# Substitutions in a nanobody against an EthD family reductase

The target is an EthD family reductase from Nitriliruptoria.

Target sequence: MKGRAEPPKNGASVAKLVVLYTKPEDIEGFDEYYRQTHMPLARRIAGARWSLTRITGTPRGGEAPYFLMAQASFDSDEVMQSALMSPEMRETGKDAAQMVQRFGNQATMLLGSDLQ

Starting nanobody, numbered sequentially along the chain: QVQLQESGGGTVQPGGSLKLSCSAAPQLTGFIFAMGWFRQAPGQEREFVAGIRAFDGSTYYADSVKGRFTISRDNAMNAVYLQMNSVKAEDTAVYYCAASFFYGGPDSEESYDLWGQGTQVTVSS

A model of the two together, with the target as the first chain:
């Protein structure tokens, strides 16, 4: 699969910020807030390419431990580290913290890099 | 709503010791990248005391407290502590816990997003 740019010859890999949200108490309210307020802030983060996945279950059935996975992809770790230090990331993180308190769920933030 | 809760303040004699604690609401743990302490004496601006970053444990101190105060944290960055040793009259102030949602300089008020209500420390003979 081709992305927007290939890694530099020095071996830089696509970097990832992964945010896993547990199920909120008010699903409709959370989804509305996330779409109308949170994601517009997140889209301002330079270099981030967002992918959002609703977690729908497990292969055996039953409730999954997570509800929503949000992933930001960056062309390199250097680009991601710059974004993590940006005012836009700070504003987005602050909003996420307030959002999970409001809706009674939790978020886990993970950093990673693509394996190829 | 109370986001950060300080405790441990009180009266201590010059040369004595005191330990301050601060804890964050559980839902905030994953968002906190740094925590720190500031203080404000009457009639003065709030000033940085000490800070600690979550991801590498780096610590930062104001020159006035280096060697006397130690900042530390629990592993989940849910709580931060300030061990105050060899206290002086000039350490008398309201001490505020603060937390940051991003990587930034630990010694600037503008780098911190959440603030506690403060706990009084009084150094008196």
């Amino acid at each position: 699969m081709k992305g927007r740019a290939e890694p530099p010859k020095n071996g830089a890999s696509v970097a990832k910020l992964v945010v896993l949200y547990t199920k909120p108490e008010d699903i409709e309210g959370f989804d509305e807030y996330y779409r109308q307020t949170h994601m517009p802030l997140a889209r301002r983060i330079a270099g981030a390419r967002w992918s959002l996945t609703r977690i729908t279950g497990t292969p055996r059935g039953g409730e999954a431990p997570y509800f929503l996975m949000a992933q930001a992809s960056f062309d390199s770790d250097e680009v991601m580290q710059s974004a993590l230090m940006s005012p836009e990331m700070r504003e987005t993180g602050k909003d996420a913290a307030q959002m999970v308190q409001r809706f009674g769920n939790q978020a886990t933030m993970l950093l990673g890099s693509d394996l190829q | 709503q109370v986001q950060l809760q300080e405790s441990g303040g009180g009266t201590v004699q010059p040369g004595g010791s005191l330990k301050l604690s601060c804890s964050a609401a559980p839902q905030l743990t994953g968002f906190i990248f740094a925590m720190g302490w500031f203080r404000q004496a009457p009639g003065q601006e709030r000033e940085f005391v000490a800070g600690i970053r979550a991801f590498d444990g780096s610590t930062y101190y104001a020159d006035s407290v280096k060697g006397r105060f130690t900042i530390s944290r629990d592993n989940a960055m849910n709580a931060v502590y300030l061990q105050m040793n060899s206290v002086k009259a000039e350490d008398t102030a309201v001490y505020y816990c603060a937390a940051s949602f991003f990587y930034g300089g630990p010694d600037s008020e503008e780098s911190y997003d959440l603030w506690g209500q403060g706990t009084q420390v009084t150094v008196s003979s």

All structures and binding outcomes here come from computation, and none has been measured.

## D113Q

Problem: The starting nanobody is the current lead. Its D113, in CDR3, forms a salt bridge with target R90. Is the D113Q version predicted to be a better binder?

Solution: No, it is predicted to be a far poorer one, and D113 stays. The design has no reliable modelled placement on the target. Glutamine is polar but neutral, so the likely cost is the lost charge pairing with R90.

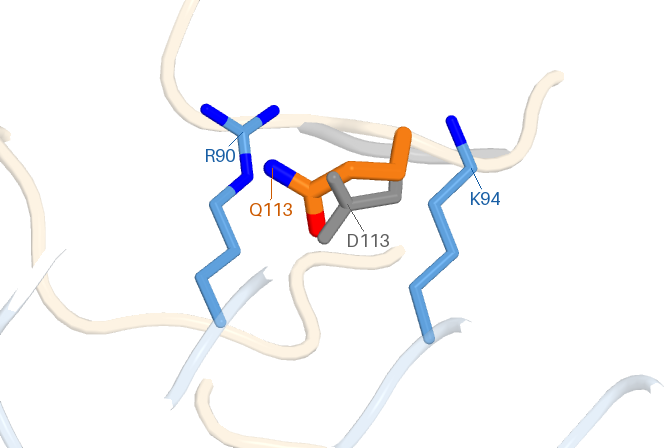
D113Q overlaid on the earlier design's pose near target R90 and K94, with the old side chain gray, the new one orange and target residues blue. The close-ups each come from a single predicted structure, whose polar contacts are dashed; a bond that most other predictions lack is treated as absent in the text.

## D113W

Problem: D113W replaces the same partner of target R90 with tryptophan. Relative to the current lead, is predicted binding tighter or looser?

Solution: Much looser, and the substitution is dropped. Again the bound arrangement is uncertain. Tryptophan can stack against arginine, but its bulky, neutral ring apparently cannot stand in for the carboxylate here.

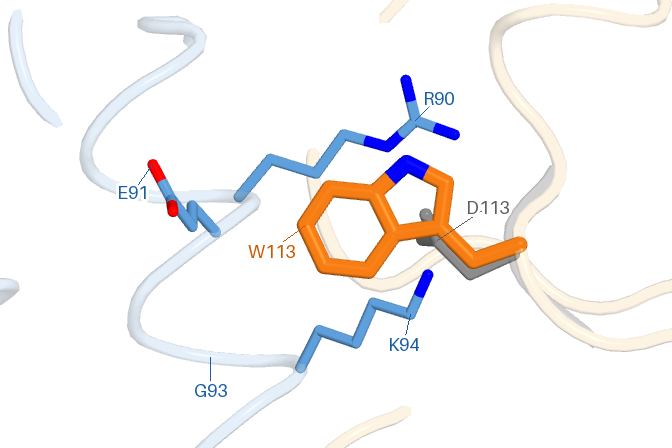
D113W overlaid on the earlier design's pose, with target R90, E91, G93 and K94.

## F102E

Problem: Binder F102, in CDR3, rests against target R90. Where does F102E land in predicted binding relative to the current lead?

Solution: Above it, so F102E is carried forward. E102 still lies against R90, while binder L28 gains contact with target A97 and binder Y103 gains a hydrogen bond to target Q81. An acid plausibly suits the positive arginine better than a phenyl ring does, and the gains elsewhere may contribute.

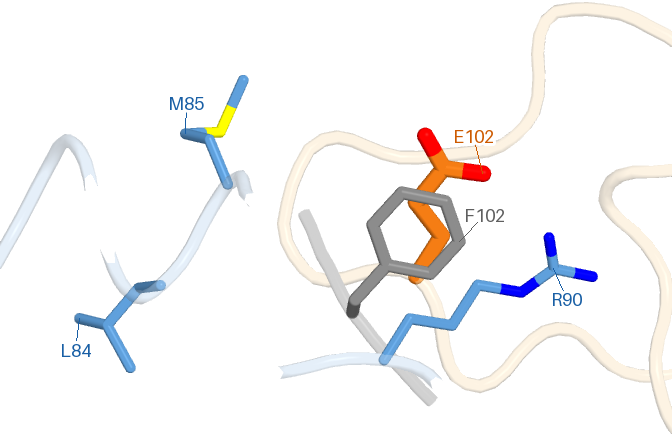
F102E beside target L84, M85 and R90.

## F31Y

Problem: Binder F31, in CDR1, nestles among target G93, A96, A97 and V100 on a helix and A107 and M109 on a strand. Does F31Y enhance predicted affinity over the current lead?

Solution: No, predicted affinity is greatly diminished, and F31 stays. No dependable complex emerges from which to read contacts. Tyrosine adds only a hydroxyl, but this nonpolar patch probably offers it neither room nor a good hydrogen-bond partner.

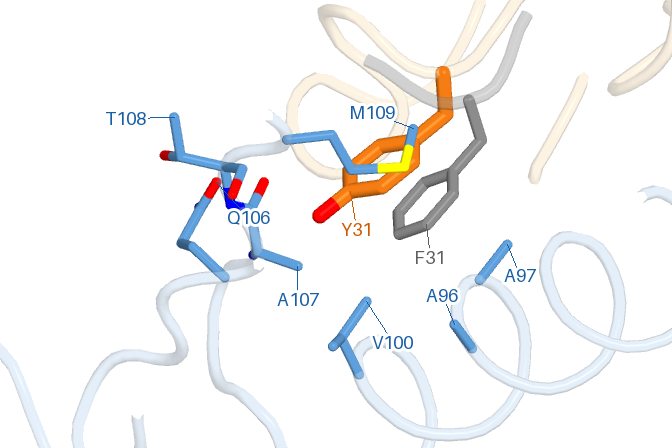
F31Y overlaid on the earlier design's pose, near target A96, A97, V100, A107 and M109.

## L28Y

Problem: Binder L28, in CDR1, touches target A97 and Q101. Is the L28Y version expected to bind better than the current lead?

Solution: No, it is expected to bind far more poorly, and L28 is kept. The design cannot be placed on the target with any certainty. One possibility is that the longer, more rigid tyrosine does not fit against the helix where leucine does.

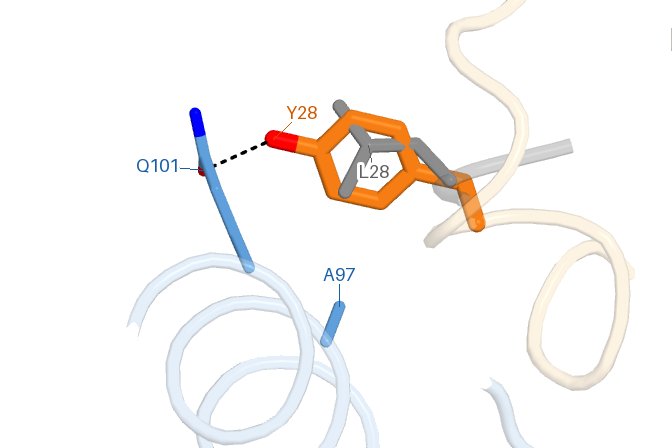
L28Y with target A97 and Q101.

## Q27E

Problem: Binder Q27, in CDR1, hydrogen-bonds to the backbone of target V100 and N105 and leans on V100 and Q101. Is Q27E modelled as a tighter or looser binder than the current lead?

Solution: Much looser, so Q27 remains. E27 touches and hydrogen-bonds to target Q101, but the backbone bonds disappear, as does the bond from binder Y103 to target Q81. Glutamine's amide can donate hydrogen bonds to backbone carbonyls and a charged glutamate cannot, which probably explains much of the loss.

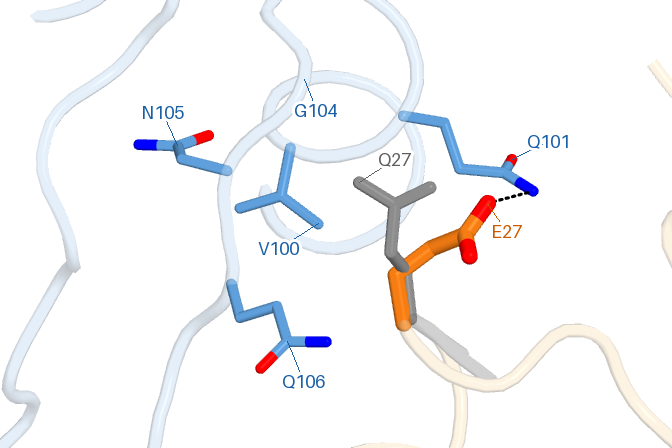
Q27E near target V100, Q101 and N105.

## F31L

Problem: F31L puts leucine where the binder's ring meets target G93, A96, A97, V100, A107 and M109. Where does its computed binding fall relative to the current lead?

Solution: About on par, and the lead keeps F31. L31 retains target A96, A97, A107 and M109 but loses G93 and V100. Meanwhile binder F33 reaches target M109 and binder F101 reaches target G93. A smaller nonpolar side chain seems adequate, perhaps because its neighbours make up the difference.

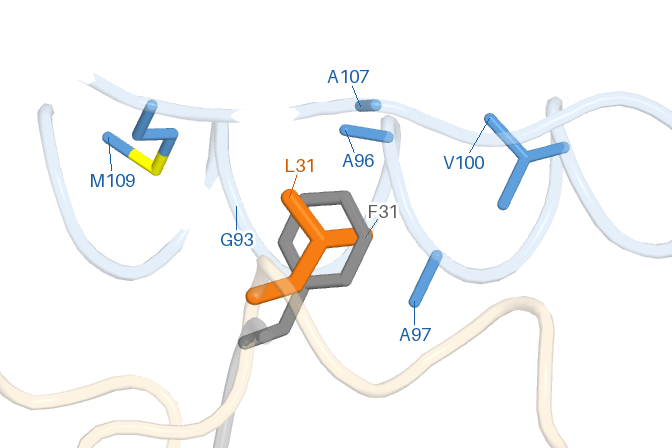
F31L among target G93, A96, A97, V100, A107 and M109.

## Q27L

Problem: Q27L puts leucine in place of the binder glutamine that bonds to the backbone of target V100 and N105. Is predicted affinity enhanced over the current lead?

Solution: No, it is diminished, and the substitution is set aside. L27 touches target Q101 and makes a backbone-to-backbone hydrogen bond with target A107. Binder E102 gains a salt bridge to target R90, but binder L28 loses target Q101 and binder E110 loses its backbone hydrogen bond to R90. Like glutamate, leucine lacks a side-chain donor, suggesting that the amide matters.

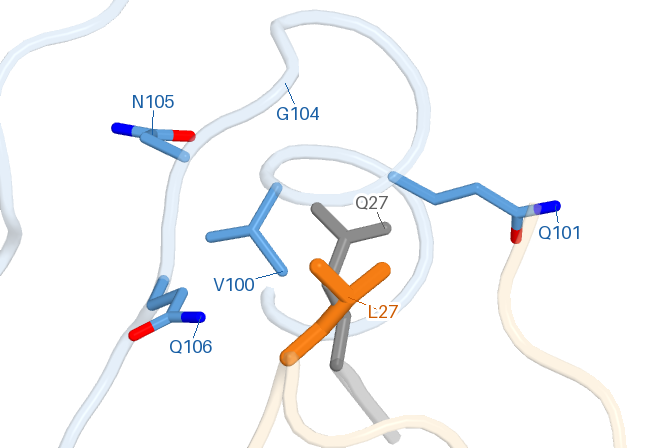
Q27L alongside target V100, Q101 and N105.

## Y112M

Problem: Binder Y112, in CDR3, only grazes target R90. Does Y112M make a better predicted binder than the current lead?

Solution: No, a poorer one, so Y112 stays. M112 is similarly peripheral to R90, and binder E102 even gains a salt bridge with that arginine. The contacts do not explain the decline; the tyrosine may help support the loop.

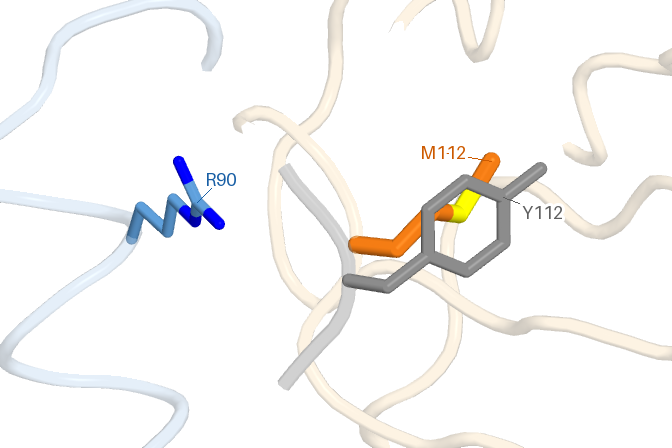
Y112M next to target R90.

## D113W with E102 present

Problem: Binder D113 still forms a salt bridge with target R90, which now also has binder E102 against it. In this setting, is D113W predicted to bind more tightly or more loosely than the current lead?

Solution: Far more loosely, and D113 is retained. The modelling gives no trustworthy bound structure. The acid at 102 apparently cannot compensate for replacing this aspartate with a large ring.

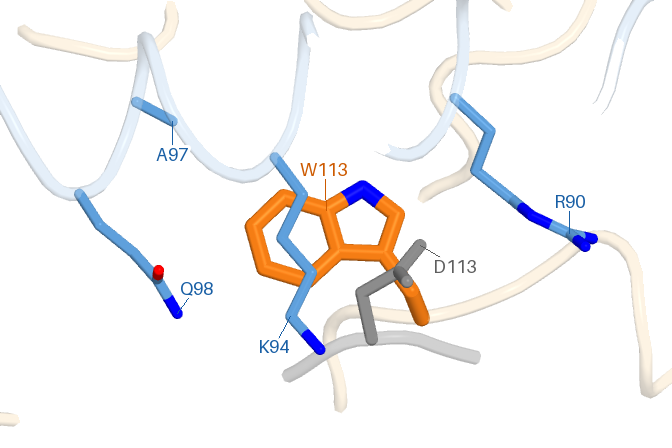
D113W with target R90, K94, A97 and Q98.

## G104L

Problem: Binder G104, in CDR3, makes faint contact with target M85. Where do the predictions place G104L relative to the current lead?

Solution: Far below it, so glycine stays. L104 sits against target M85, while binder L28 loses contact with target Q101. Glycine allows backbone shapes that are costly for other residues, so leucine may gain its local contact by straining the loop or shifting the binder.

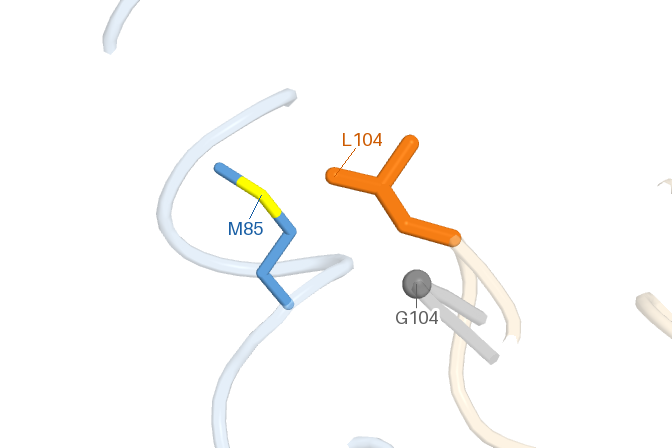
G104L beside target M85.

## F101E

Problem: Binder F101, in CDR3, lies against target K94 and A97. Does F101E show enhanced computed affinity over the current lead?

Solution: No, computed affinity is sharply diminished, and F101 is kept. The design's position on the target is unresolved. Although glutamate could in principle pair with lysine, the ring probably serves to cover A97 and the hydrocarbon stem of K94, a job poorly suited to a charged group.

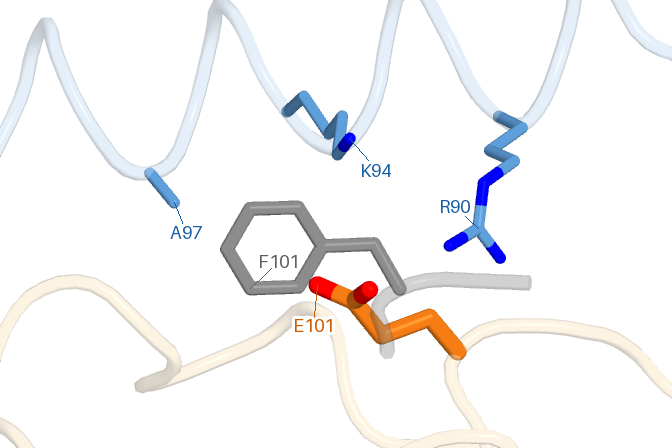
F101E near target R90, K94 and A97.

## G30A

Problem: Binder G30, in CDR1, just brushes target M109. Is the G30A version predicted to be a better binder than the current lead?

Solution: Yes, it is the better predicted binder and becomes the current lead. A30 lightly touches target A107 and M109, a change too small to explain the gain clearly. The methyl group may fill a little space beside the nonpolar strand residues, or alanine may steady the loop next to binder F31.

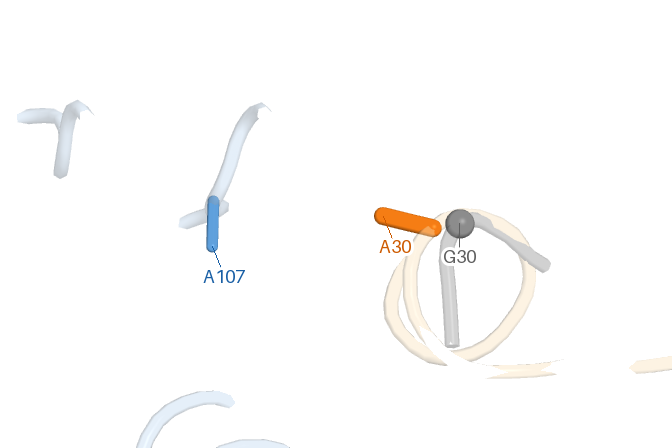
G30A with target A107.

## L114Y

Problem: Binder L114, in CDR3, has no consistent contact with the target. Relative to the current lead, does L114Y give tighter or looser modelled binding?

Solution: Tighter, and it joins F102E and G30A in the lead. Y114 itself only skims target Q98. However, binder D113 now lies against target K94 and forms a salt bridge with it, and binder F101 reaches target G93, while binder L28 loses target A97 and Q101. The benefit is probably indirect, with tyrosine settling CDR3 more favorably along the helix.

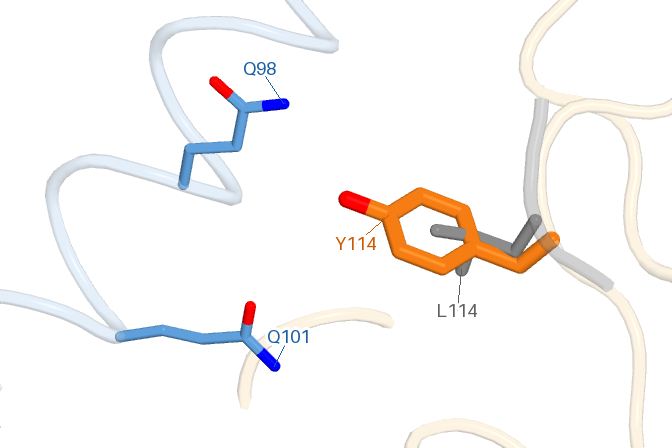
L114Y near target Q98 and Q101.

## S111W

Problem: Binder S111, in CDR3, hydrogen-bonds through its backbone to target R90. Where does S111W stand against the current lead in predicted binding?

Solution: Far below it, and S111 remains. W111 makes only glancing contact with R90, the hydrogen bond is gone, and binder D113 no longer nestles against target K94. The large ring probably displaces the loop, so that even a bond made by the backbone depends on the side chain.

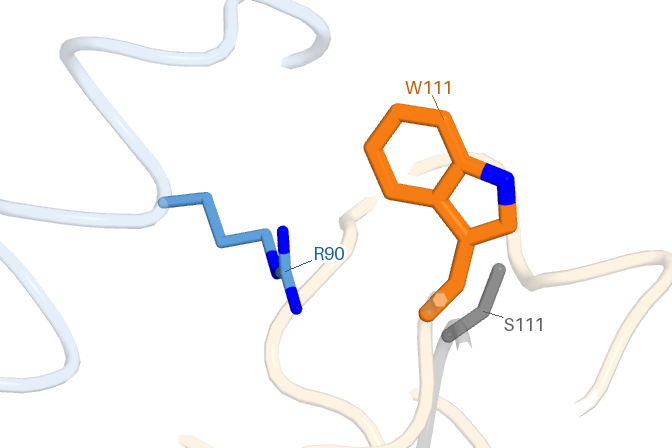
S111W beside target R90.

## Y103F

Problem: Binder Y103, in CDR3, hydrogen-bonds to target Q81 and rests against Q81, L84 and M85. Does Y103F enhance expected affinity over the current lead?

Solution: No, expected affinity is diminished, and Y103 stays. F103 keeps target L84 and M85 but loses Q81 entirely. Since only the hydroxyl is removed, its hydrogen bond is the likely source of tyrosine's advantage.

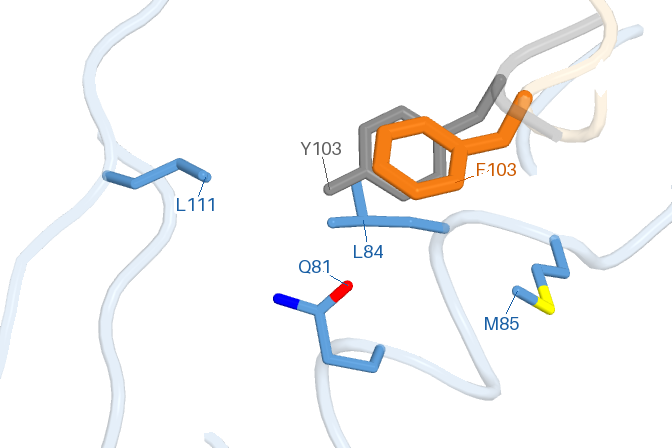
Y103F with target Q81, L84, M85 and L111.

## The design with G30A, F102E and L114Y

The best design of the series carries G30A, F102E and L114Y. It is predicted to bind far better than the start, and its interface is modelled with confidence.

Final sequence: QVQLQESGGGTVQPGGSLKLSCSAAPQLTAFIFAMGWFRQAPGQEREFVAGIRAFDGSTYYADSVKGRFTISRDNAMNAVYLQMNSVKAEDTAVYYCAASFEYGGPDSEESYDYWGQGTQVTVSS

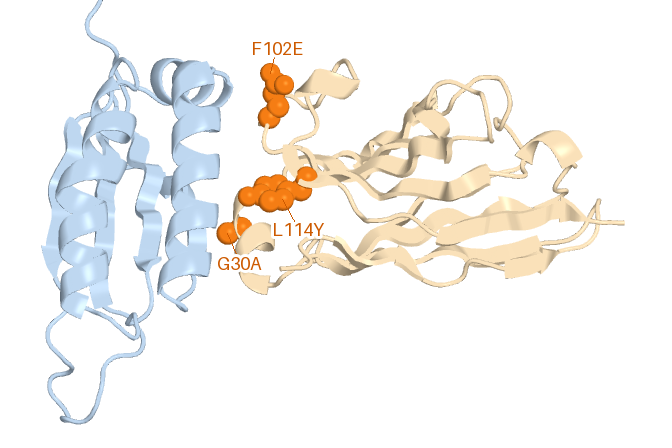
The whole final complex, with the target pale blue, the binder pale orange and the side chains from G30A, F102E and L114Y as orange spheres.

## What this target wants from a binder

Around target R90 and K94, the predictions favor acids at binder positions 102 and 113, both of which form salt bridges in the final model, supported by backbone hydrogen bonds from binder E110 and S111. Charge has to be placed selectively: binder position 101, over target G93, K94 and A97, fares much better with phenylalanine than with glutamate.

The patch formed by target A96, A97, A107 and M109 favors a nonpolar side chain at binder position 31, either phenylalanine or leucine, with alanine at 30. Toward the edges of the site, the predictions favor hydrogen-bonding groups: the amide of binder Q27 near target V100, although its backbone bonds are not evident in the final model, and the hydroxyl of binder Y103 at target Q81. Tyrosines at binder positions 112 and 114 are preferred to the alternatives compared, despite little direct contact.

The predictions argue against removing the binder's charge at 113, adding a hydroxyl at 31, or introducing the bulk of L28Y, G104L or S111W. A new contact alone is a poor guide, since several designs gain one and are still predicted to bind less well.